Side-chain swaps in a minibinder against an HTH hxlR-type protein

The target is an HTH hxlR-type domain-containing protein from Bacillales.

Target sequence: MEANVEVVAERKCPIETVIHIVGGKWKPLILWHLLDSNKRFSELEKLIPEVTQKMLTQHLRELENNRLITRTIYPTVPIKVDYSLSEYGLTLVPVLKVMCAWGEIHNQMNSSVRVPARVGVQI

Starting binder sequence: SDDYLEMFLEDAVEFVEIKGVSDPDDIREAIRLLYESYLAEGQAADTDMSVDEIFDEYMEYVRSQ

Predicted starting complex, target first:
Amino acid sequence: MEANVEVVAERKCPIETVIHIVGGKWKPLILWHLLDSNKRFSELEKLIPEVTQKMLTQHLRELENNRLITRTIYPTVPIKVDYSLSEYGLTLVPVLKVMCAWGEIHNQMNSSVRVPARVGVQI
Amino acid sequence: SDDYLEMFLEDAVEFVEIKGVSDPDDIREAIRLLYESYLAEGQAADTDMSVDEIFDEYMEYVRSQ
């Protein structure tokens, strides 16, 4: 074993990186909707109706700063600006798919096993 | 709010290059067109900035680069 001193001295679990970069409710959903096609801002907003324009703008900027998405201007009439997964952003696709698959498993287990939280507090 | 401005200014530099314009009046028109596209899409939420103000921001941004 050719030990690397750097590896021993300081090590963070890489899952923290994933959480920092694509954590939260909206960022994975934004990336998911970019899988099949480029989208304009208004198209993303329609696909994620719970997100506000301010939140969508902020998250798109953060994703772009992390090089996961690209903004493209088309000098057409009218001018179009859309978003797409970058080449680096495409490397997250397998991760998103596994997360989705696990979510389906979890949902199925919860629909089969349900325990009331407490007596008398049900809708 | 500030995030849309940063995004807009970066796009504006690219768009002015695509248009190949250098005259201030032509640059202002290019900026107007791009800004109106942002407004139509909702990307500039809660903005009160006029075209003149966004153009001034563009000119300052270019000078600071």
């Amino acid at each position: 074993m050719e030990a690397n001193v750097e590896v021993v001295a300081e090590r963070k679990c890489p899952i923290e990186t994933v959480i920092h970069i694509v954590g939260g409710k909206w960022k994975p959903l934004i990336l998911w909707h970019l899988l099949d096609s480029n989208k304009r801002f208004s198209e993303l907003e329609k696909l994620i109706p719970e997100v506000t324009q301010k939140m969508l703008t902020q998250h798109l900027r953060e994703l772009e700063n992390n090089r996961l998405i690209t903004r493209t201007i088309y000098p057409t009439v009218p001018i179009k600006v859309d978003y797409s997964l970058s080449e680096y952003g495409l490397t997250l696709v397998p991760v998103l798919k596994v997360m989705c698959a696990w979510g389906e498993i979890h949902n199925q287990m919860n629909s089969s096993v349900r325990v009331p939280a407490r007596v008398g507090v049900q809708i | 709010s500030d995030d849309y401005l940063e995004m807009f200014l970066e796009d504006a530099v690219e768009f002015v290059e695509i248009k190949g314009v250098s005259d201030p009046d032509d640059i202002r028109e290019a900026i107007r067109l791009l800004y109106e596209s942002y407004l139509a899409e909702g990307q500039a939420a809660d903005t009160d900035m006029s075209v003149d103000e966004i153009f001034d921001e563009y000119m300052e941004y270019v000078r600071s680069q």

Every structure and binding outcome described here is predicted by computer, not measured.

1. The starting binder is the first template, the best design so far, and swapping in E14F makes its predicted binding far weaker. Binder E14, in helix 1, rests against target I73. With the bulky phenylalanine there, the binder cannot be placed reliably on the target.

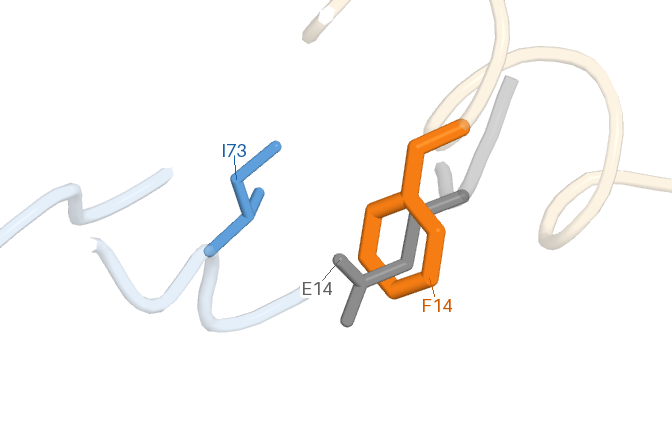
E14F beside target I73, with the old side chain gray, the new one orange and target residues blue. Here and below, any dashes link polar atoms that lie close in one sampled model; the text goes by what most predictions agree on, which may be fewer bonds.

2. With D11Y, computed binding goes down sharply. Binder D11, in helix 1, lies against target I73 and forms a salt bridge with target R71. Tyrosine removes the charge and adds bulk, either of which could explain why no dependable complex emerges.

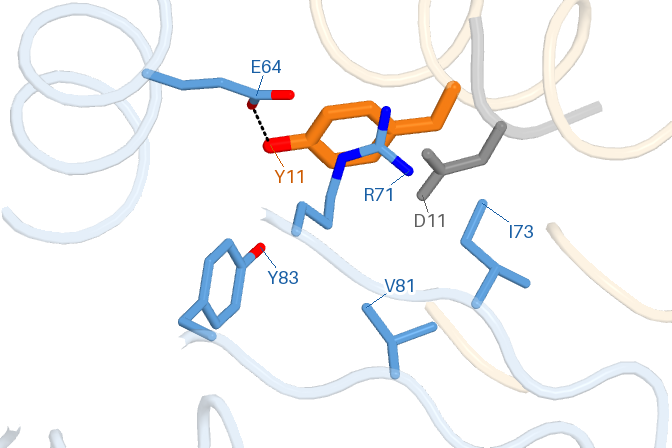
D11Y with target E64, R71, I73, V81 and Y83.

3. F15G is predicted to diminish binding greatly. From helix 1, binder F15 covers a nonpolar patch made of target I73, P75 and I79. Glycine offers that patch no side chain and may also loosen the helix, and the binder's placement becomes uncertain.

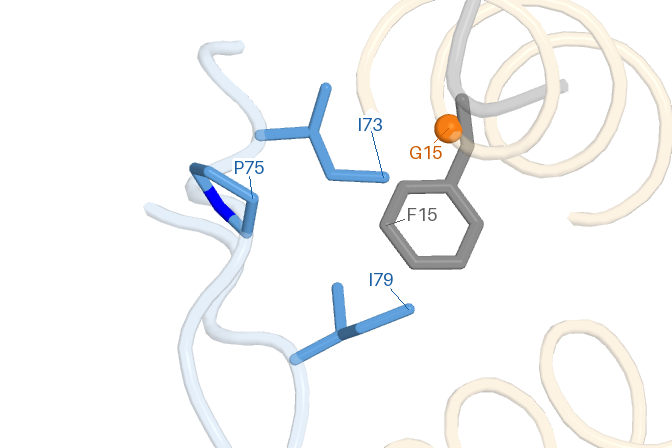
F15G with target I73, P75 and I79.

4. The predicted effect of E10Y is strongly negative. Binder E10, in helix 1, pairs with target R61 and R71, although it sits near the like charge of target E64. The tyrosine variant has no convincing bound arrangement, suggesting that the salt bridges outweigh any repulsion.

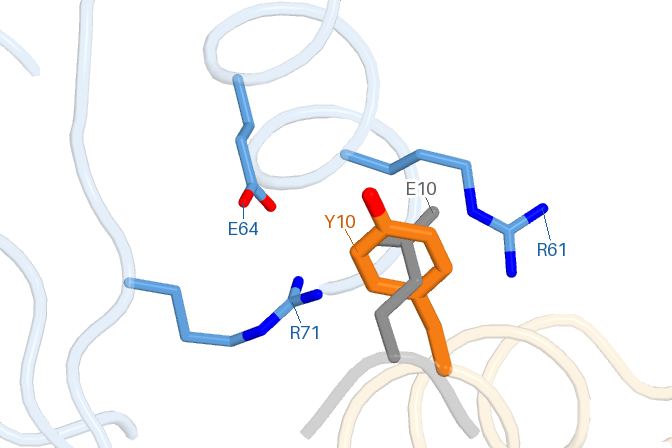
E10Y among target R61, E64 and R71.

5. Predicted affinity is lower with D46L. Binder D46, in a loop, forms a salt bridge with target K54, which leucine cannot do. The variant docks too uncertainly for its contacts to be read.

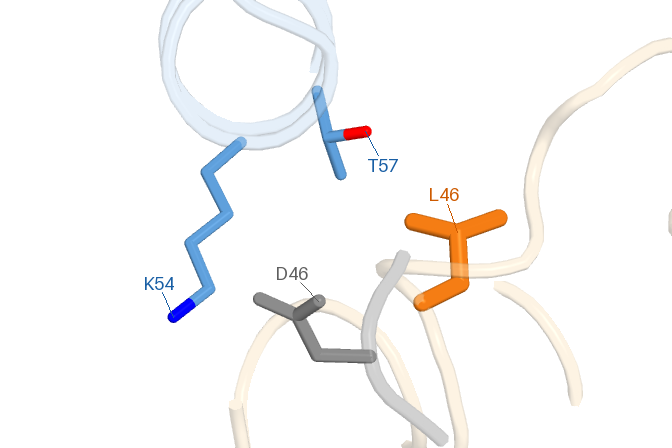
D46L laid onto the earlier design's pose, near target K54 and T57.

6. F15L makes predicted binding far stronger, and the variant becomes the template. Binder L15 meets target I73, P75 and I79 just as phenylalanine does, so the contacts alone do not explain the gain. Taken with glycine, the result suggests that the patch needs a nonpolar side chain but accommodates leucine better than a rigid ring.

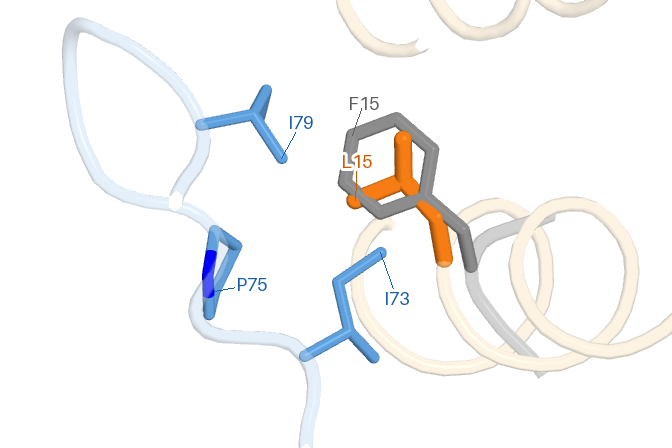
F15L with target I73, P75 and I79.

7. Computed binding goes far down with Q43F. Binder Q43, in a loop, leans on target F41. Phenylalanine touches both F41 and Y83 of the target, but binder M7 loses target Y83 and binder L15 loses target I73. The ring may gain its local contact at the expense of helix 1.

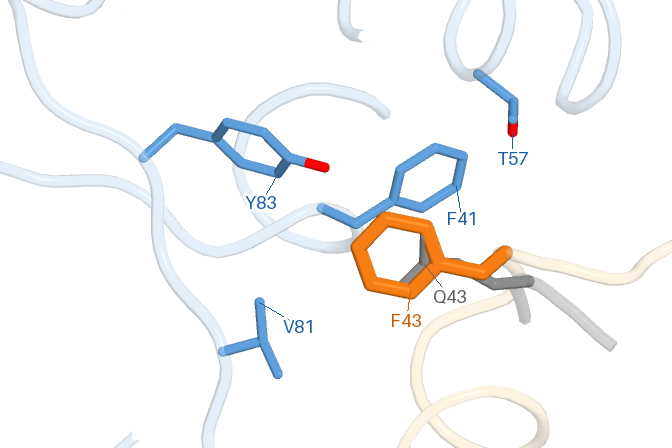
Q43F with target F41, T57, V81 and Y83.

8. The swap K19S has a negative predicted effect. Binder K19, in helix 1, has no lasting contact with the target, and serine only grazes target P75. Binder L33 gains contact with target I79, but binder D3 loses target R61, and binder M7 loses target Y83 and a backbone hydrogen bond with target R71. The binder appears to shift, for no evident reason.

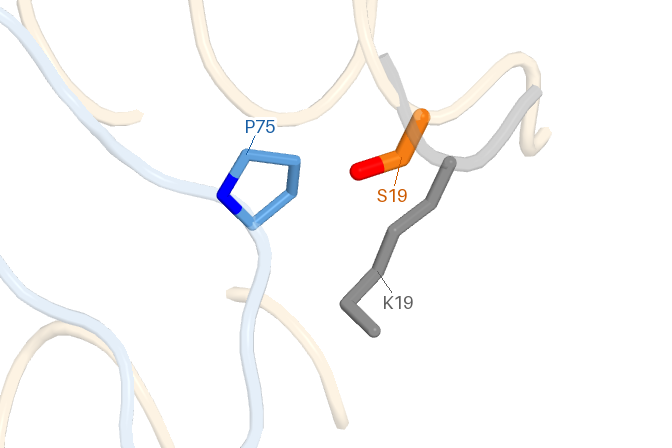
K19S near target P75.

9. Predicted binding is weaker with E41Q. Binder E41, in helix 2, lies along target R40 in a salt bridge and hydrogen-bonds to the backbone and side chain of target S42. Glutamine keeps all but the salt bridge and adds a hydrogen bond to the backbone of target F41, so the missing charge is the likely cost.

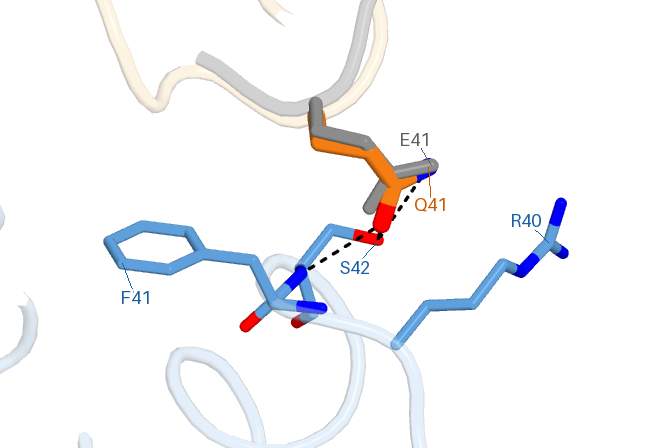
E41Q with target R40, F41 and S42.

10. E41S also lowers predicted affinity. Serine gives up the glutamate's salt bridge and hydrogen bonds and merely brushes target F41, S42, E45 and Q53. Binder Q43 gains a backbone hydrogen bond with target T57, and binder A45 meets target Q53, but these apparently do not compensate.

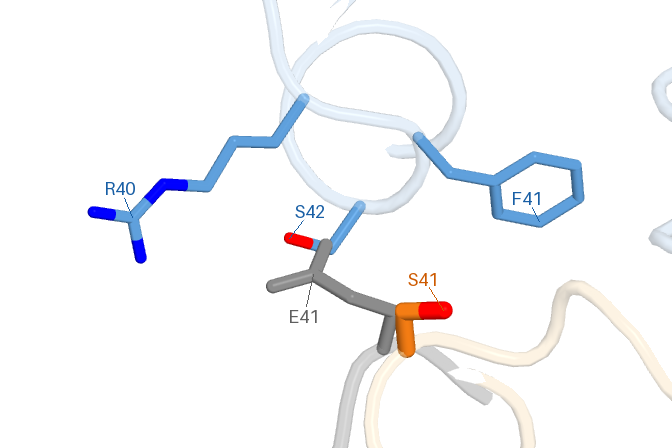
E41S with target R40, F41 and S42.

11. E6Y is predicted to diminish binding. Binder E6, in helix 1, forms a salt bridge with target R61, whereas tyrosine makes only glancing contact with it. Losing the charge pair probably costs more than a new contact between binder Y4 and target T57 returns.

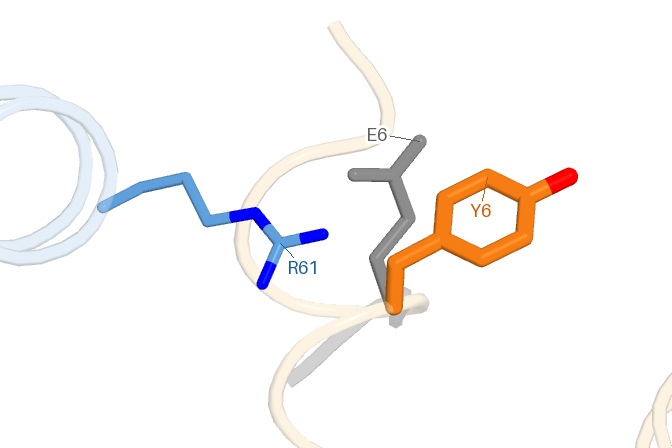
E6Y beside target R61.

12. With E14T, computed binding goes up, and the swap joins F15L in the template. Binder T14 rests against target I73 as glutamate does, so no new partner accounts for the change. Given phenylalanine's result in round 1, a compact, uncharged side chain may best suit this nonpolar neighbor.

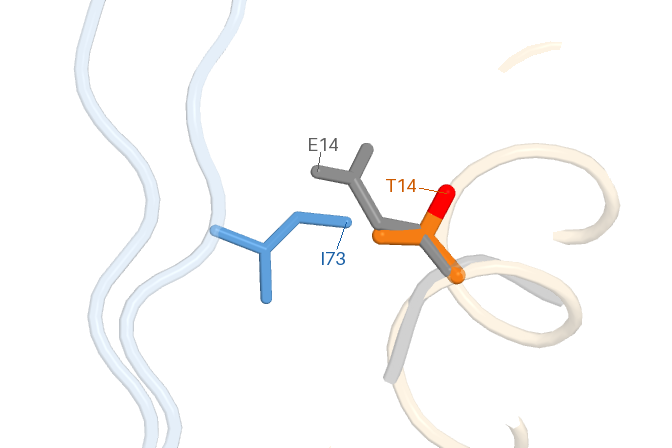
E14T beside target I73.

13. Predicted affinity is far lower with D11L. In this template, binder D11 still holds its salt bridge with target R71, and the leucine variant finds no reliable seat. Since aromatic and aliphatic replacements fare alike, the negative charge is probably what matters.

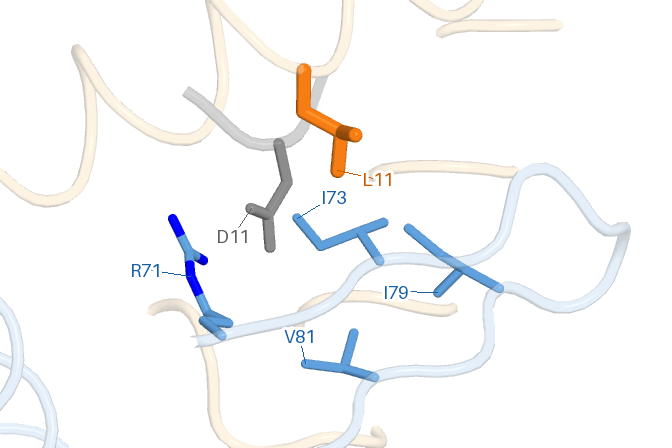
D11L with target R71, I73, I79 and V81.

14. Q43D has a large negative predicted effect. Binder Q43 here contacts target F41 and hydrogen-bonds to target Y83, while the shorter aspartate keeps only F41. Binder D3 also loses target R61, and binder M7 loses target Y83 and its backbone hydrogen bond with target R71. As in round 7, changing this loop residue seems to unsettle helix 1.

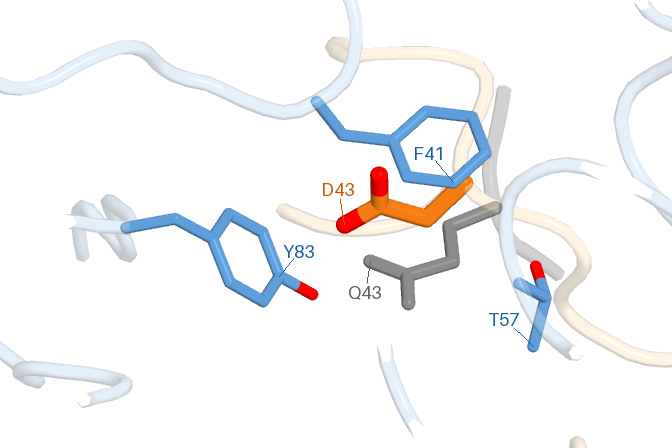
Q43D with target F41, T57 and Y83.

15. L34M makes predicted binding much weaker. Binder L34, in helix 2, only skims target I79 and V81, yet methionine leaves the complex poorly defined. Such light contacts do not explain the loss, though leucine may help support the binder's own fold.

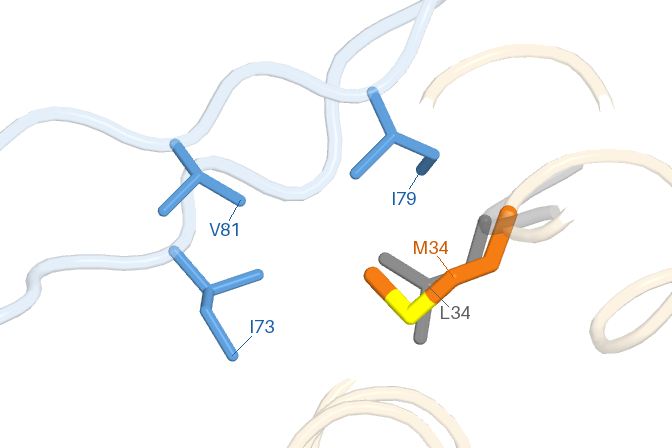
L34M near target I73, I79 and V81.

16. Repeated on the current template, D46L sends computed binding far down. Binder D46 now has only marginal contact with target K54, and leucine has no stable target partner. Binder Y4 gains target T57, while binder M7 loses target Y83 and its backbone hydrogen bond with target R71. With round 5, this hints that aspartate shapes the loop as well as supplying charge.

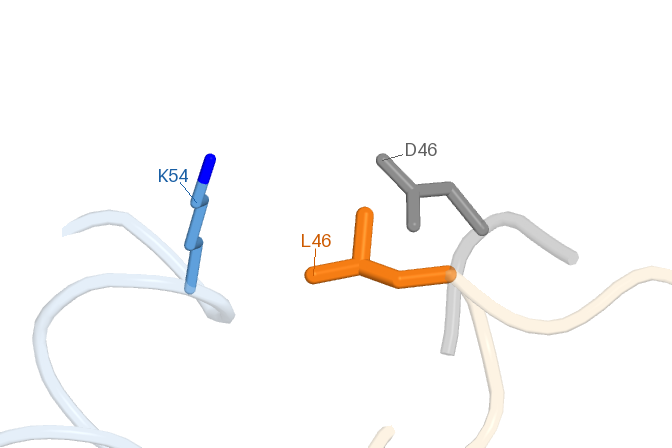
D46L near target K54.

17. E41R is predicted to diminish binding severely. Arginine puts a positive charge where binder E41 pairs with target R40, and no trustworthy bound structure results. Repulsion and the loss of hydrogen bonds to target S42 are plausible causes.

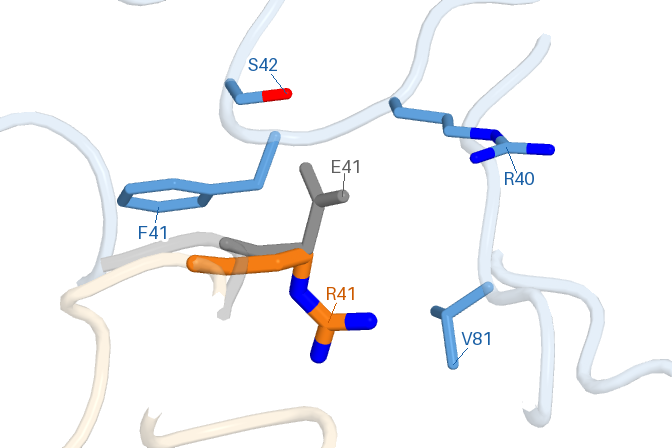
E41R with target R40, F41, S42 and V81.

18. With E41M, predicted affinity is much lower. Methionine cannot reproduce the glutamate's polar bonds to target R40 and S42, and the binder's position is left unresolved. Across the swaps here, the site seems to prefer an acid, and to tolerate neutral polar groups better than nonpolar or positive ones.

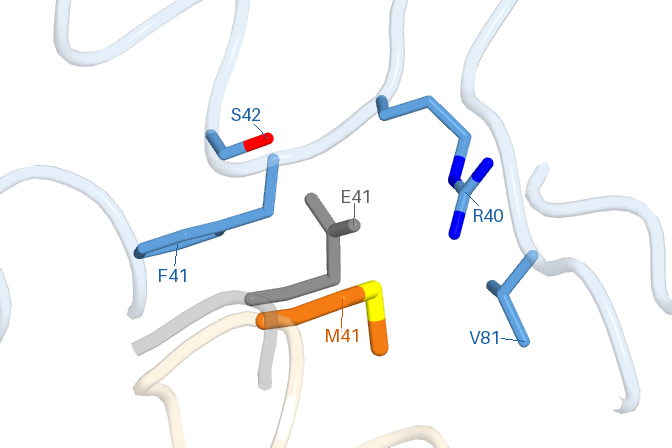
E41M with target R40, F41, S42 and V81.

The best design overall carries F15L and E14T. Its predicted binding is far stronger than that of the starting binder, and its interface is modelled with confidence.

Final binder sequence: SDDYLEMFLEDAVTLVEIKGVSDPDDIREAIRLLYESYLAEGQAADTDMSVDEIFDEYMEYVRSQ

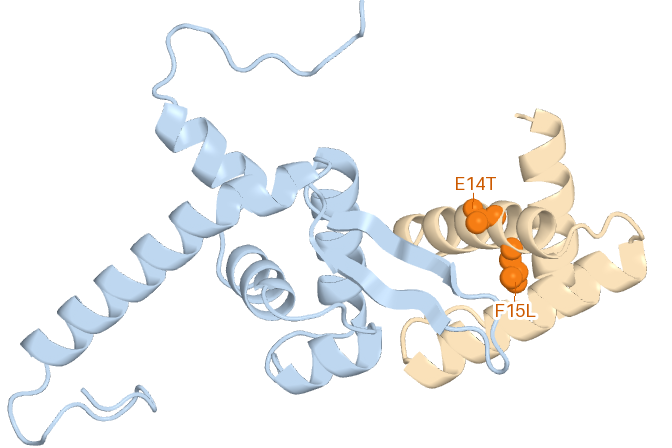
The final complex, with the target pale blue, the binder pale orange and the side chains of binder T14 and L15 as orange spheres.

The predictions favor a binder that meets this target's arginines with acids: binder E6, E10 and D11 against target R61 and R71, and binder E41 against target R40, with hydrogen bonds to target S42. Along the nonpolar patch of target I73, P75 and I79, they favor side chains of modest size, namely binder T14 and L15. Binder M7, I18 and S37 also contribute to the modelled interface, though no swap tests them.

Elsewhere in the binder, the predictions favor keeping Q43 against target F41 and Y83, along with K19, L34 and D46 despite their scant direct contact. They count against replacing the acids that form salt bridges, placing an aromatic ring at binder position 14, 15 or 43, and stripping position 15 of its side chain.